# Fitting a minibinder to an AlpA family regulator

The surface this binder covers has two parts: an exposed helix rich in arginine and lysine, and a neighboring loop flanked by short strands. It belongs to an AlpA family transcriptional regulator from Roseobacteraceae, and the binder is a 93-residue miniprotein. Nothing here was measured: structures and effects on binding all come from computation.

Target: MPDVPKLISVKETANLLSVSRATLYRIQKRDPRFPEPLHLSPGCVRWRADQISAYIKVLTPAEKCTEAD

Starting binder: MKKYLRRFAELAEELLEDMAEKGMMNKKEAILVAADMAKEIIPSKKEANAFAKELKKELEKELRKASGPLDGALTLKDVEVIKKVIRKVIKQF

Predicted structure:
């Protein structure tokens, strides 16, 4: 088990979800289940990798198909 | 083409305003997000790439001129600059 949570960038988070940066920000804005970011400095955010993994595990195939609304 | 460009402008401006208010990105990331959105919304791949390329060029120039280094946080003042650049570039297409 990792002893220290890993922080991942916007680019890394978008890659894990297989979406563009733009789509990642839209998901973060619209889905209240999406993990809250850590603000390291103004305009600089990271996410805990374990929280992103947990978010991915609770997604269903239907939700991926219906994201547009 | 003009319908898709107006839709792009509406969506990009709304997203970038929200992100600036929440401190979610720097100016460089905002430029990349705008380019991503243009390529996603404009159906012609050739036209989308041409528009995105010109948009990135003008945004980099005008944001650097207005507020300095692009690794600085995106502010609402920067979003106003972005809106003006989007309108300018749309007129070219």

The binder's first two helices lie against the target helix, from R21 to K29. The binder loop between them pairs its backbone with target G43 and places M24 among target Y25, Q28, P37, V45 and W47.

## Along the target helix

A colleague thinks V33→F/D36→E/M37→V weakens the starting binder; do you agree? Yes, predicted binding is far weaker. F33 keeps valine's neighbors and E36 keeps the salt bridge to target R21, but the shorter V37 hardly reaches target A22. Binder M24 also loses hold of target Y25, suggesting that the new shapes disturb the fit further along.

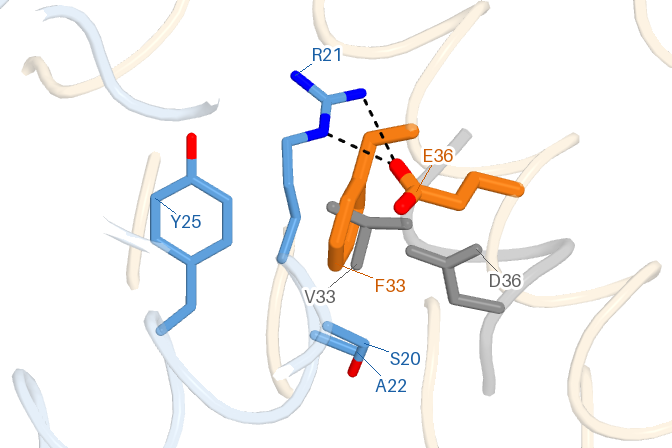
V33→F and D36→E beside target R21, A22 and Y25, with old side chains gray, new ones orange and target residues blue. These views use one predicted model apiece and draw its polar contacts as dashes; some don't hold up in repeat predictions, and the text doesn't count them.

Suppose someone claims L15→Q/E29→Y makes a better binder; would you agree? The prediction is much worse, with no reliable placement on the target. Binder L15 rested against target Y25 and R26, while E29 only grazed the surface. A polar amide may be a poor replacement for that leucine, though the bulky tyrosine could also be responsible.

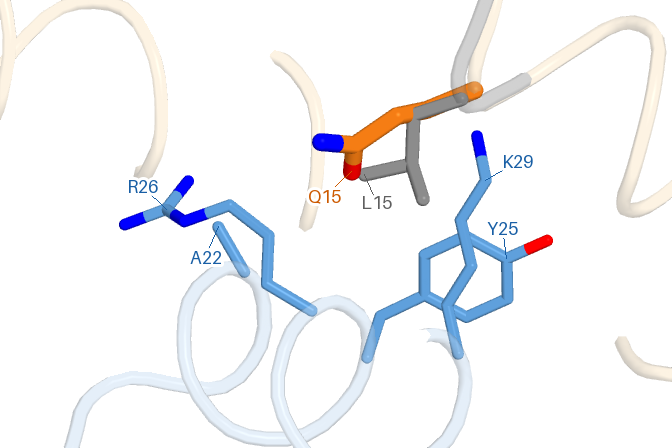
L15→Q near target A22, Y25, R26 and K29.

After D18→E/M24→H/D36→W, how well does the binder bind? Far less well, by prediction, and its position becomes uncertain. Binder D18 lay against target K29, and glutamate preserves its charge. The other substitutions look more disruptive: histidine puts a polar ring in methionine's largely nonpolar pocket, and tryptophan cannot form a salt bridge with target R21.

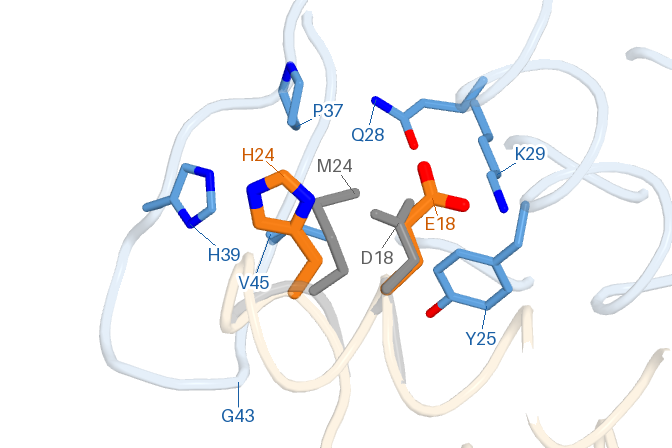
M24→H and D18→E near target Y25, Q28, K29 and P37, with the mutant laid onto the earlier pose.

What would you expect from M19→F/L32→N/M37→R? Expect much weaker binding, again without a dependable modelled arrangement. The original side chains made nonpolar contacts with target Y25, R21 and A22, respectively. Two become polar, and the arginine brings positive charge toward an already positive helix, which plausibly hurts.

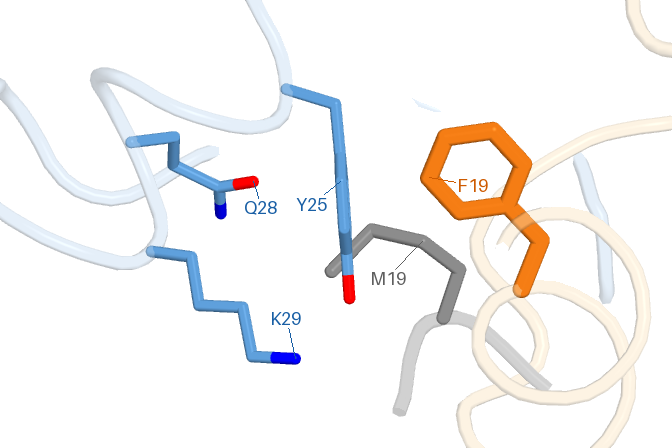
M19→F near target Y25, Q28 and K29.

## The binder loop and its surroundings

Does E14→Q/G23→E/K28→R outperform the starting binder? Yes, it is predicted to bind better. Binder E23 keeps glycine's backbone hydrogen bond to target G43 and adds a side chain against target P42. Q14 gives up a salt bridge to target K29, and position 28 has no steady contact before or after. The added contact may explain the gain, but is not isolated. All three substitutions carry forward into the best design so far.

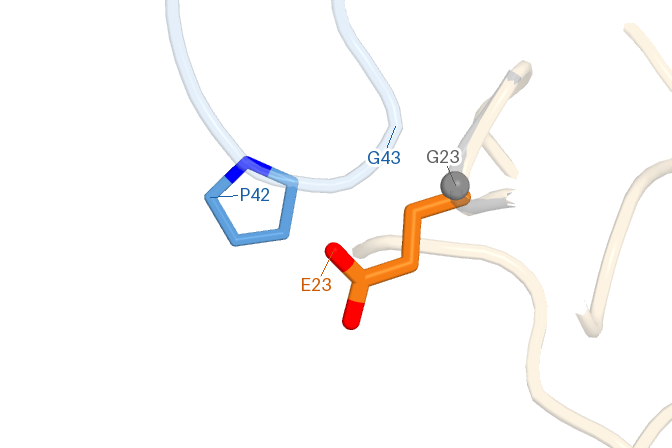
G23→E beside target P42 and G43.

Is it true, as a colleague suspects, that M25→Y/R28→K binds more poorly than the best design so far? Yes, modelled binding is weaker. Binder M25 touched target Y25; its replacement also reaches target V10 and V45, while position 28 remains off the interface. However, binder M24 loses its backbone hydrogen bond to target Y25 and its contact with target W47. The ring may gain its contacts at its neighbor's expense.

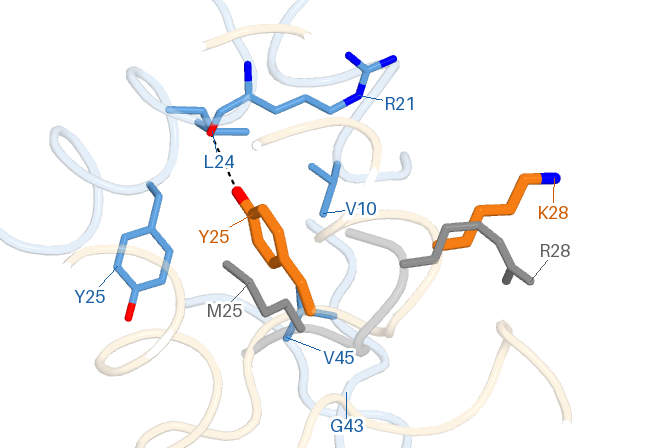
M25→Y and R28→K with target V10, R21, Y25 and V45.

Would you accept the claim that R7→H/E23→H is an improvement? Predicted binding is about equal, so the mutant is not kept. Binder position 7 makes no steady contact either way. H23 loses the contact with target P42 but keeps the backbone bond to target G43, suggesting that P42 contact at this position is dispensable.

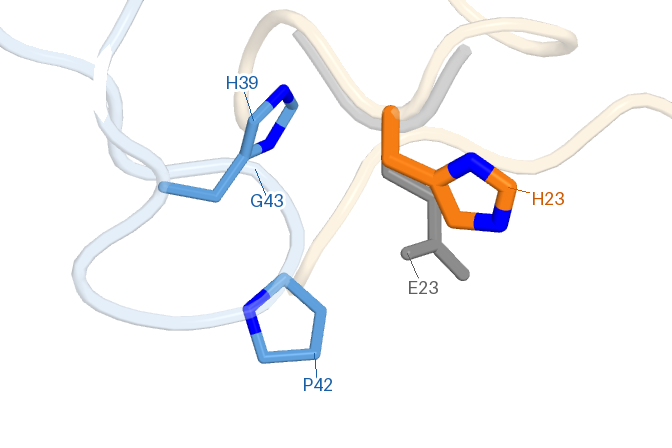
E23→H near target H39, P42 and G43.

How does the binder fare after M25→F/E40→V? Much worse in the prediction, which cannot settle on a complex. Valine cannot make the side-chain hydrogen bond from binder E40 to target S20, and phenylalanine puts a rigid ring where methionine met target Y25. Either could contribute.

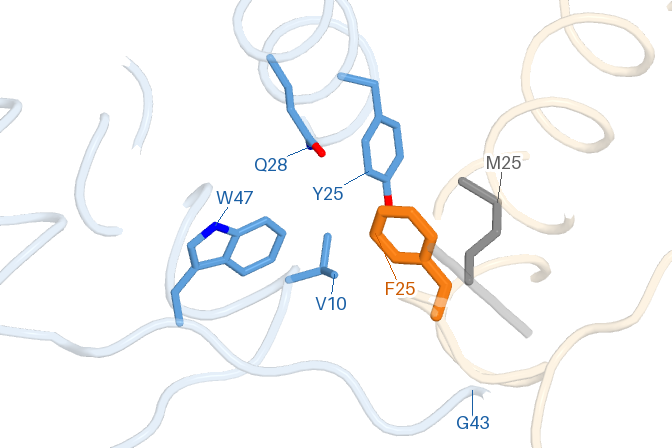
M25→F near target V10, Y25, Q28 and W47.

What should happen with D18→E/M25→G/A73→V? Expect weaker binding. Binder E18 retains the salt bridge that D18 now makes with target K29, and V73 adds target G43 to alanine's contact with target P42. But G25 scarcely touches target Y25, and binder L15 loses that ring too. Less cover on the tyrosine, or a floppier loop, could explain the loss.

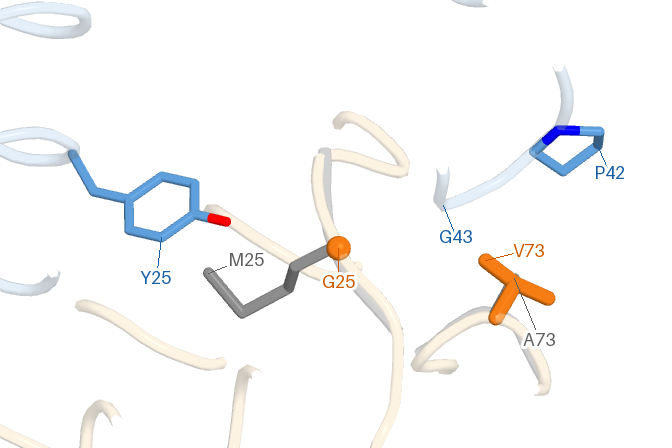
A73→V and M25→G near target Y25, P42 and G43.

Does R6→K/M25→Y beat the best design so far? No, its predicted binding falls far short. Binder position 6 makes no steady contact. The new tyrosine again reaches target V10 and V45, and now hydrogen-bonds to target Q28. Yet, as in the earlier tyrosine mutant, binder M24 loses its backbone bond to target Y25 and L15 leaves target R26. The repetition points toward the tyrosine unsettling the interface.

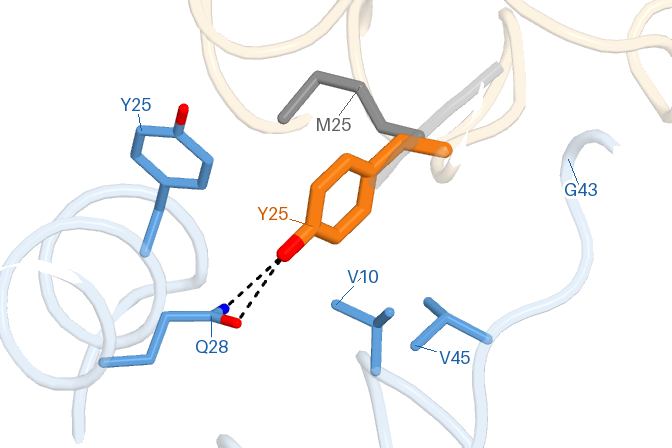
M25→Y among target V10, Y25, Q28 and V45.

## The flanking helices and the pocket

A colleague expects R7→I/D18→E/L32→I to bind more poorly; is that so? No, computed binding is comparable, and the best design so far stays. Binder position 7 remains out of contact, E18 still pairs with target K29, and I32 meets target R21 as leucine did. Preserving charge and nonpolar character seems sufficient here, although binder D36 trades its salt bridge for contacts with target A22.

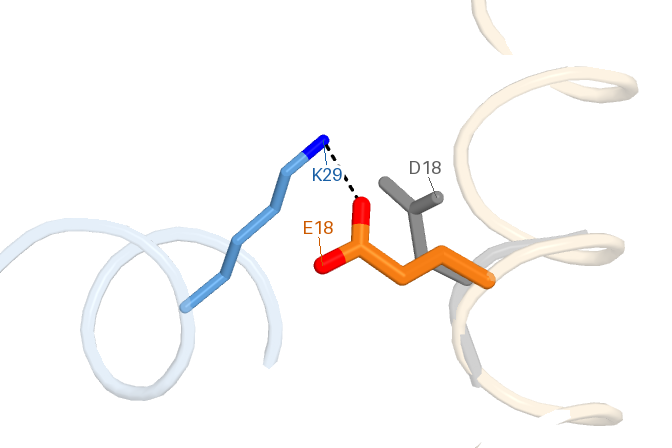
D18→E beside target K29.

Someone calls M24→L/N26→S/D71→P the better binder; would you? The prediction says it is worse. Binder S26 keeps asparagine's backbone bond to target G43, and position 71 makes no steady contact. L24 keeps its backbone bond to target Y25, but of methionine's pocket contacts only target P37 remains. Branched leucine apparently lacks the reach of the longer, flexible chain.

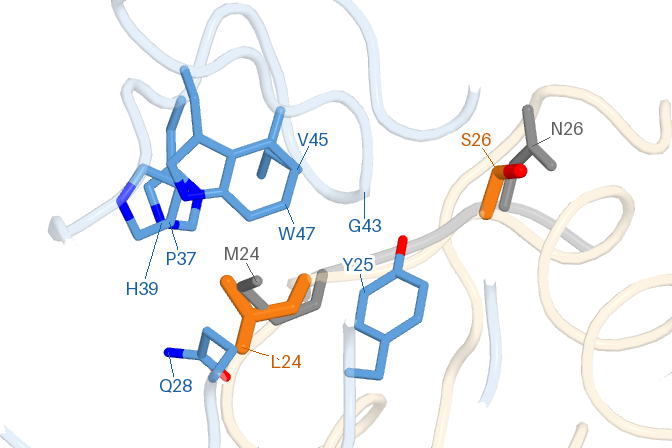
M24→L and N26→S near target Y25, P37, G43, V45 and W47.

After L11→M/M37→L, how well does the binder hold on? Better than before, by prediction. Binder L37 rests against target A22 as methionine did, and position 11 has no steady target contact in either form, so the contacts do not explain the gain. Subtler fit or packing within the binder might. Both substitutions join the best design so far.

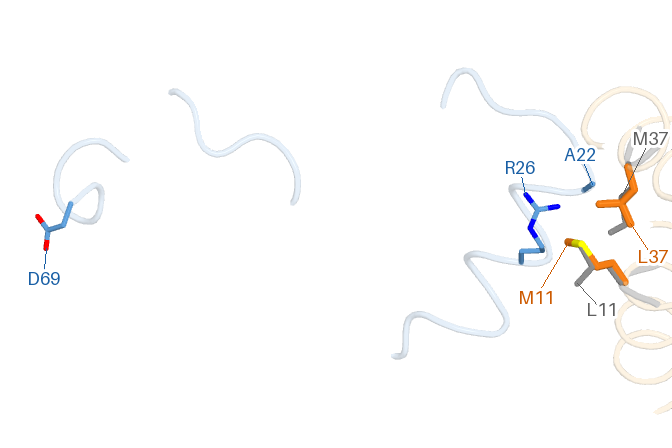
M37→L and L11→M with target A22, R26 and D69.

What would you anticipate from E21→K/K22→A/R87→K? Weaker binding is predicted. Binder position 22 only brushes target H39 before and after, and the other two have no steady contacts. The contacts offer no explanation, though losing an acid near a positive surface might matter.

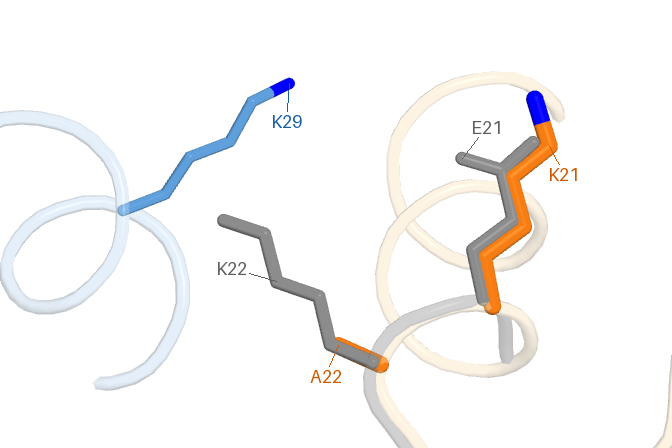
K22→A and E21→K with target K29.

Does K22→D/M24→P outdo the best design so far? No, it is predicted to be far worse, and cannot be placed reliably. Binder K22 made only slight contact with target H39, whereas M24 filled the pocket. Proline is too short to do that and constrains the backbone, making it the likelier culprit, though the charge reversal may contribute.

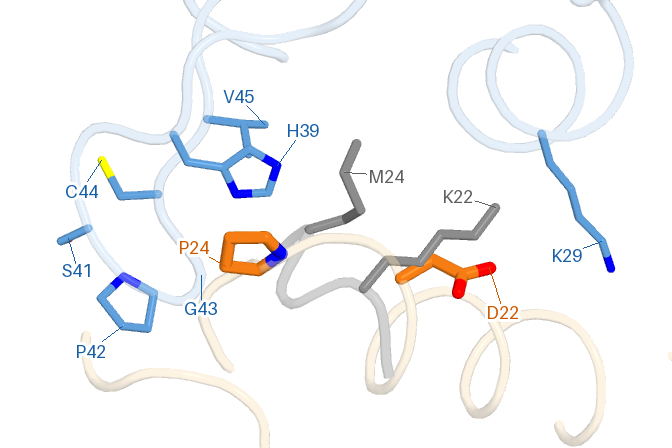
M24→P and K22→D near target H39, G43 and V45, with the mutant laid onto the earlier pose.

Would you side with a colleague who thinks M24→R/E29→G/V33→F weakens binding? The prediction does, by a wide margin, and yields no trustworthy complex. Arginine has length, but brings charge to a largely nonpolar pocket. Glycine, replacing a glutamate at the interface's edge, may loosen the binder's second helix, and phenylalanine may crowd target R21, A22 and Y25, where valine sat.

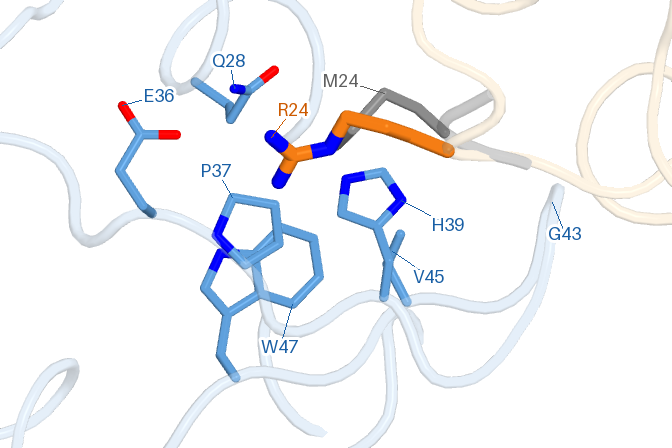
M24→R near target Q28, P37, V45 and W47, with the mutant laid onto the earlier pose.

Does the claim that D18→H/E23→M/M25→P binds better hold up? No, modelled binding is far weaker. Binder H18 gains a hydrogen bond to target Q28 but loses the salt bridge to target K29, and P25 only skims target Y25. The loop shifts by a residue: binder M23 enters the pocket, while M24 leaves target Y25 and Q28 and bonds to target G43. Putting a methionine in the pocket is apparently not enough.

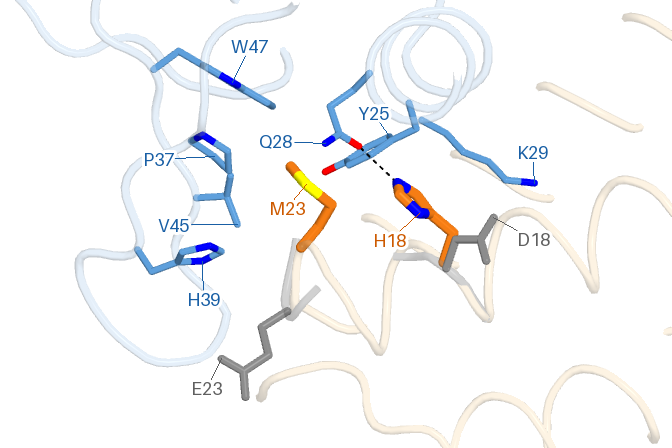
E23→M and D18→H near target Y25, Q28, K29, P37 and W47, with the old binder laid onto the new pose.

## What the target asks of a binder

The best design overall carries L11→M/E14→Q/G23→E/K28→R/M37→L. It is predicted to bind better than the start, with a confidently modelled interface.

Final binder: MKKYLRRFAEMAEQLLEDMAEKEMMNKREAILVAADLAKEIIPSKKEANAFAKELKKELEKELRKASGPLDGALTLKDVEVIKKVIRKVIKQF

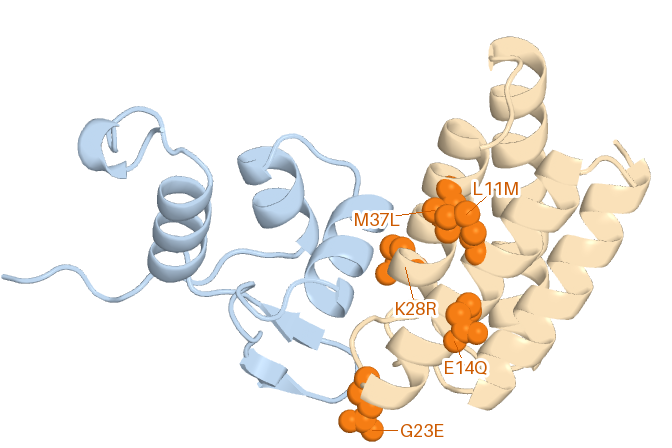
The final complex, with the target pale blue, the binder pale orange and side chains that differ from the start as orange spheres.

Every mutant combines substitutions, so preferences at single positions are inferences. The predictions favor methionine at binder position 24, reaching among target Y25, Q28, P37, V45 and W47, with the backbone at positions 23 and 26 bonded to target G43. They also favor keeping binder M25, since mutants with an aromatic ring, glycine or proline there all do worse.

Along the target helix, they favor nonpolar side chains: binder L15 and M19 against target Y25, leucine or isoleucine at 32 against target R21, compact V33, and leucine at 37 against target A22. Acids complete the interface, with aspartate or glutamate at binder position 18 facing target K29, D36 facing target R21, and E40 bonding to target S20.

The predictions discourage shortening or charging binder position 24, enlarging position 33 to a ring, making the nonpolar contacts polar, and adding contacts that dislodge the loop from target Y25.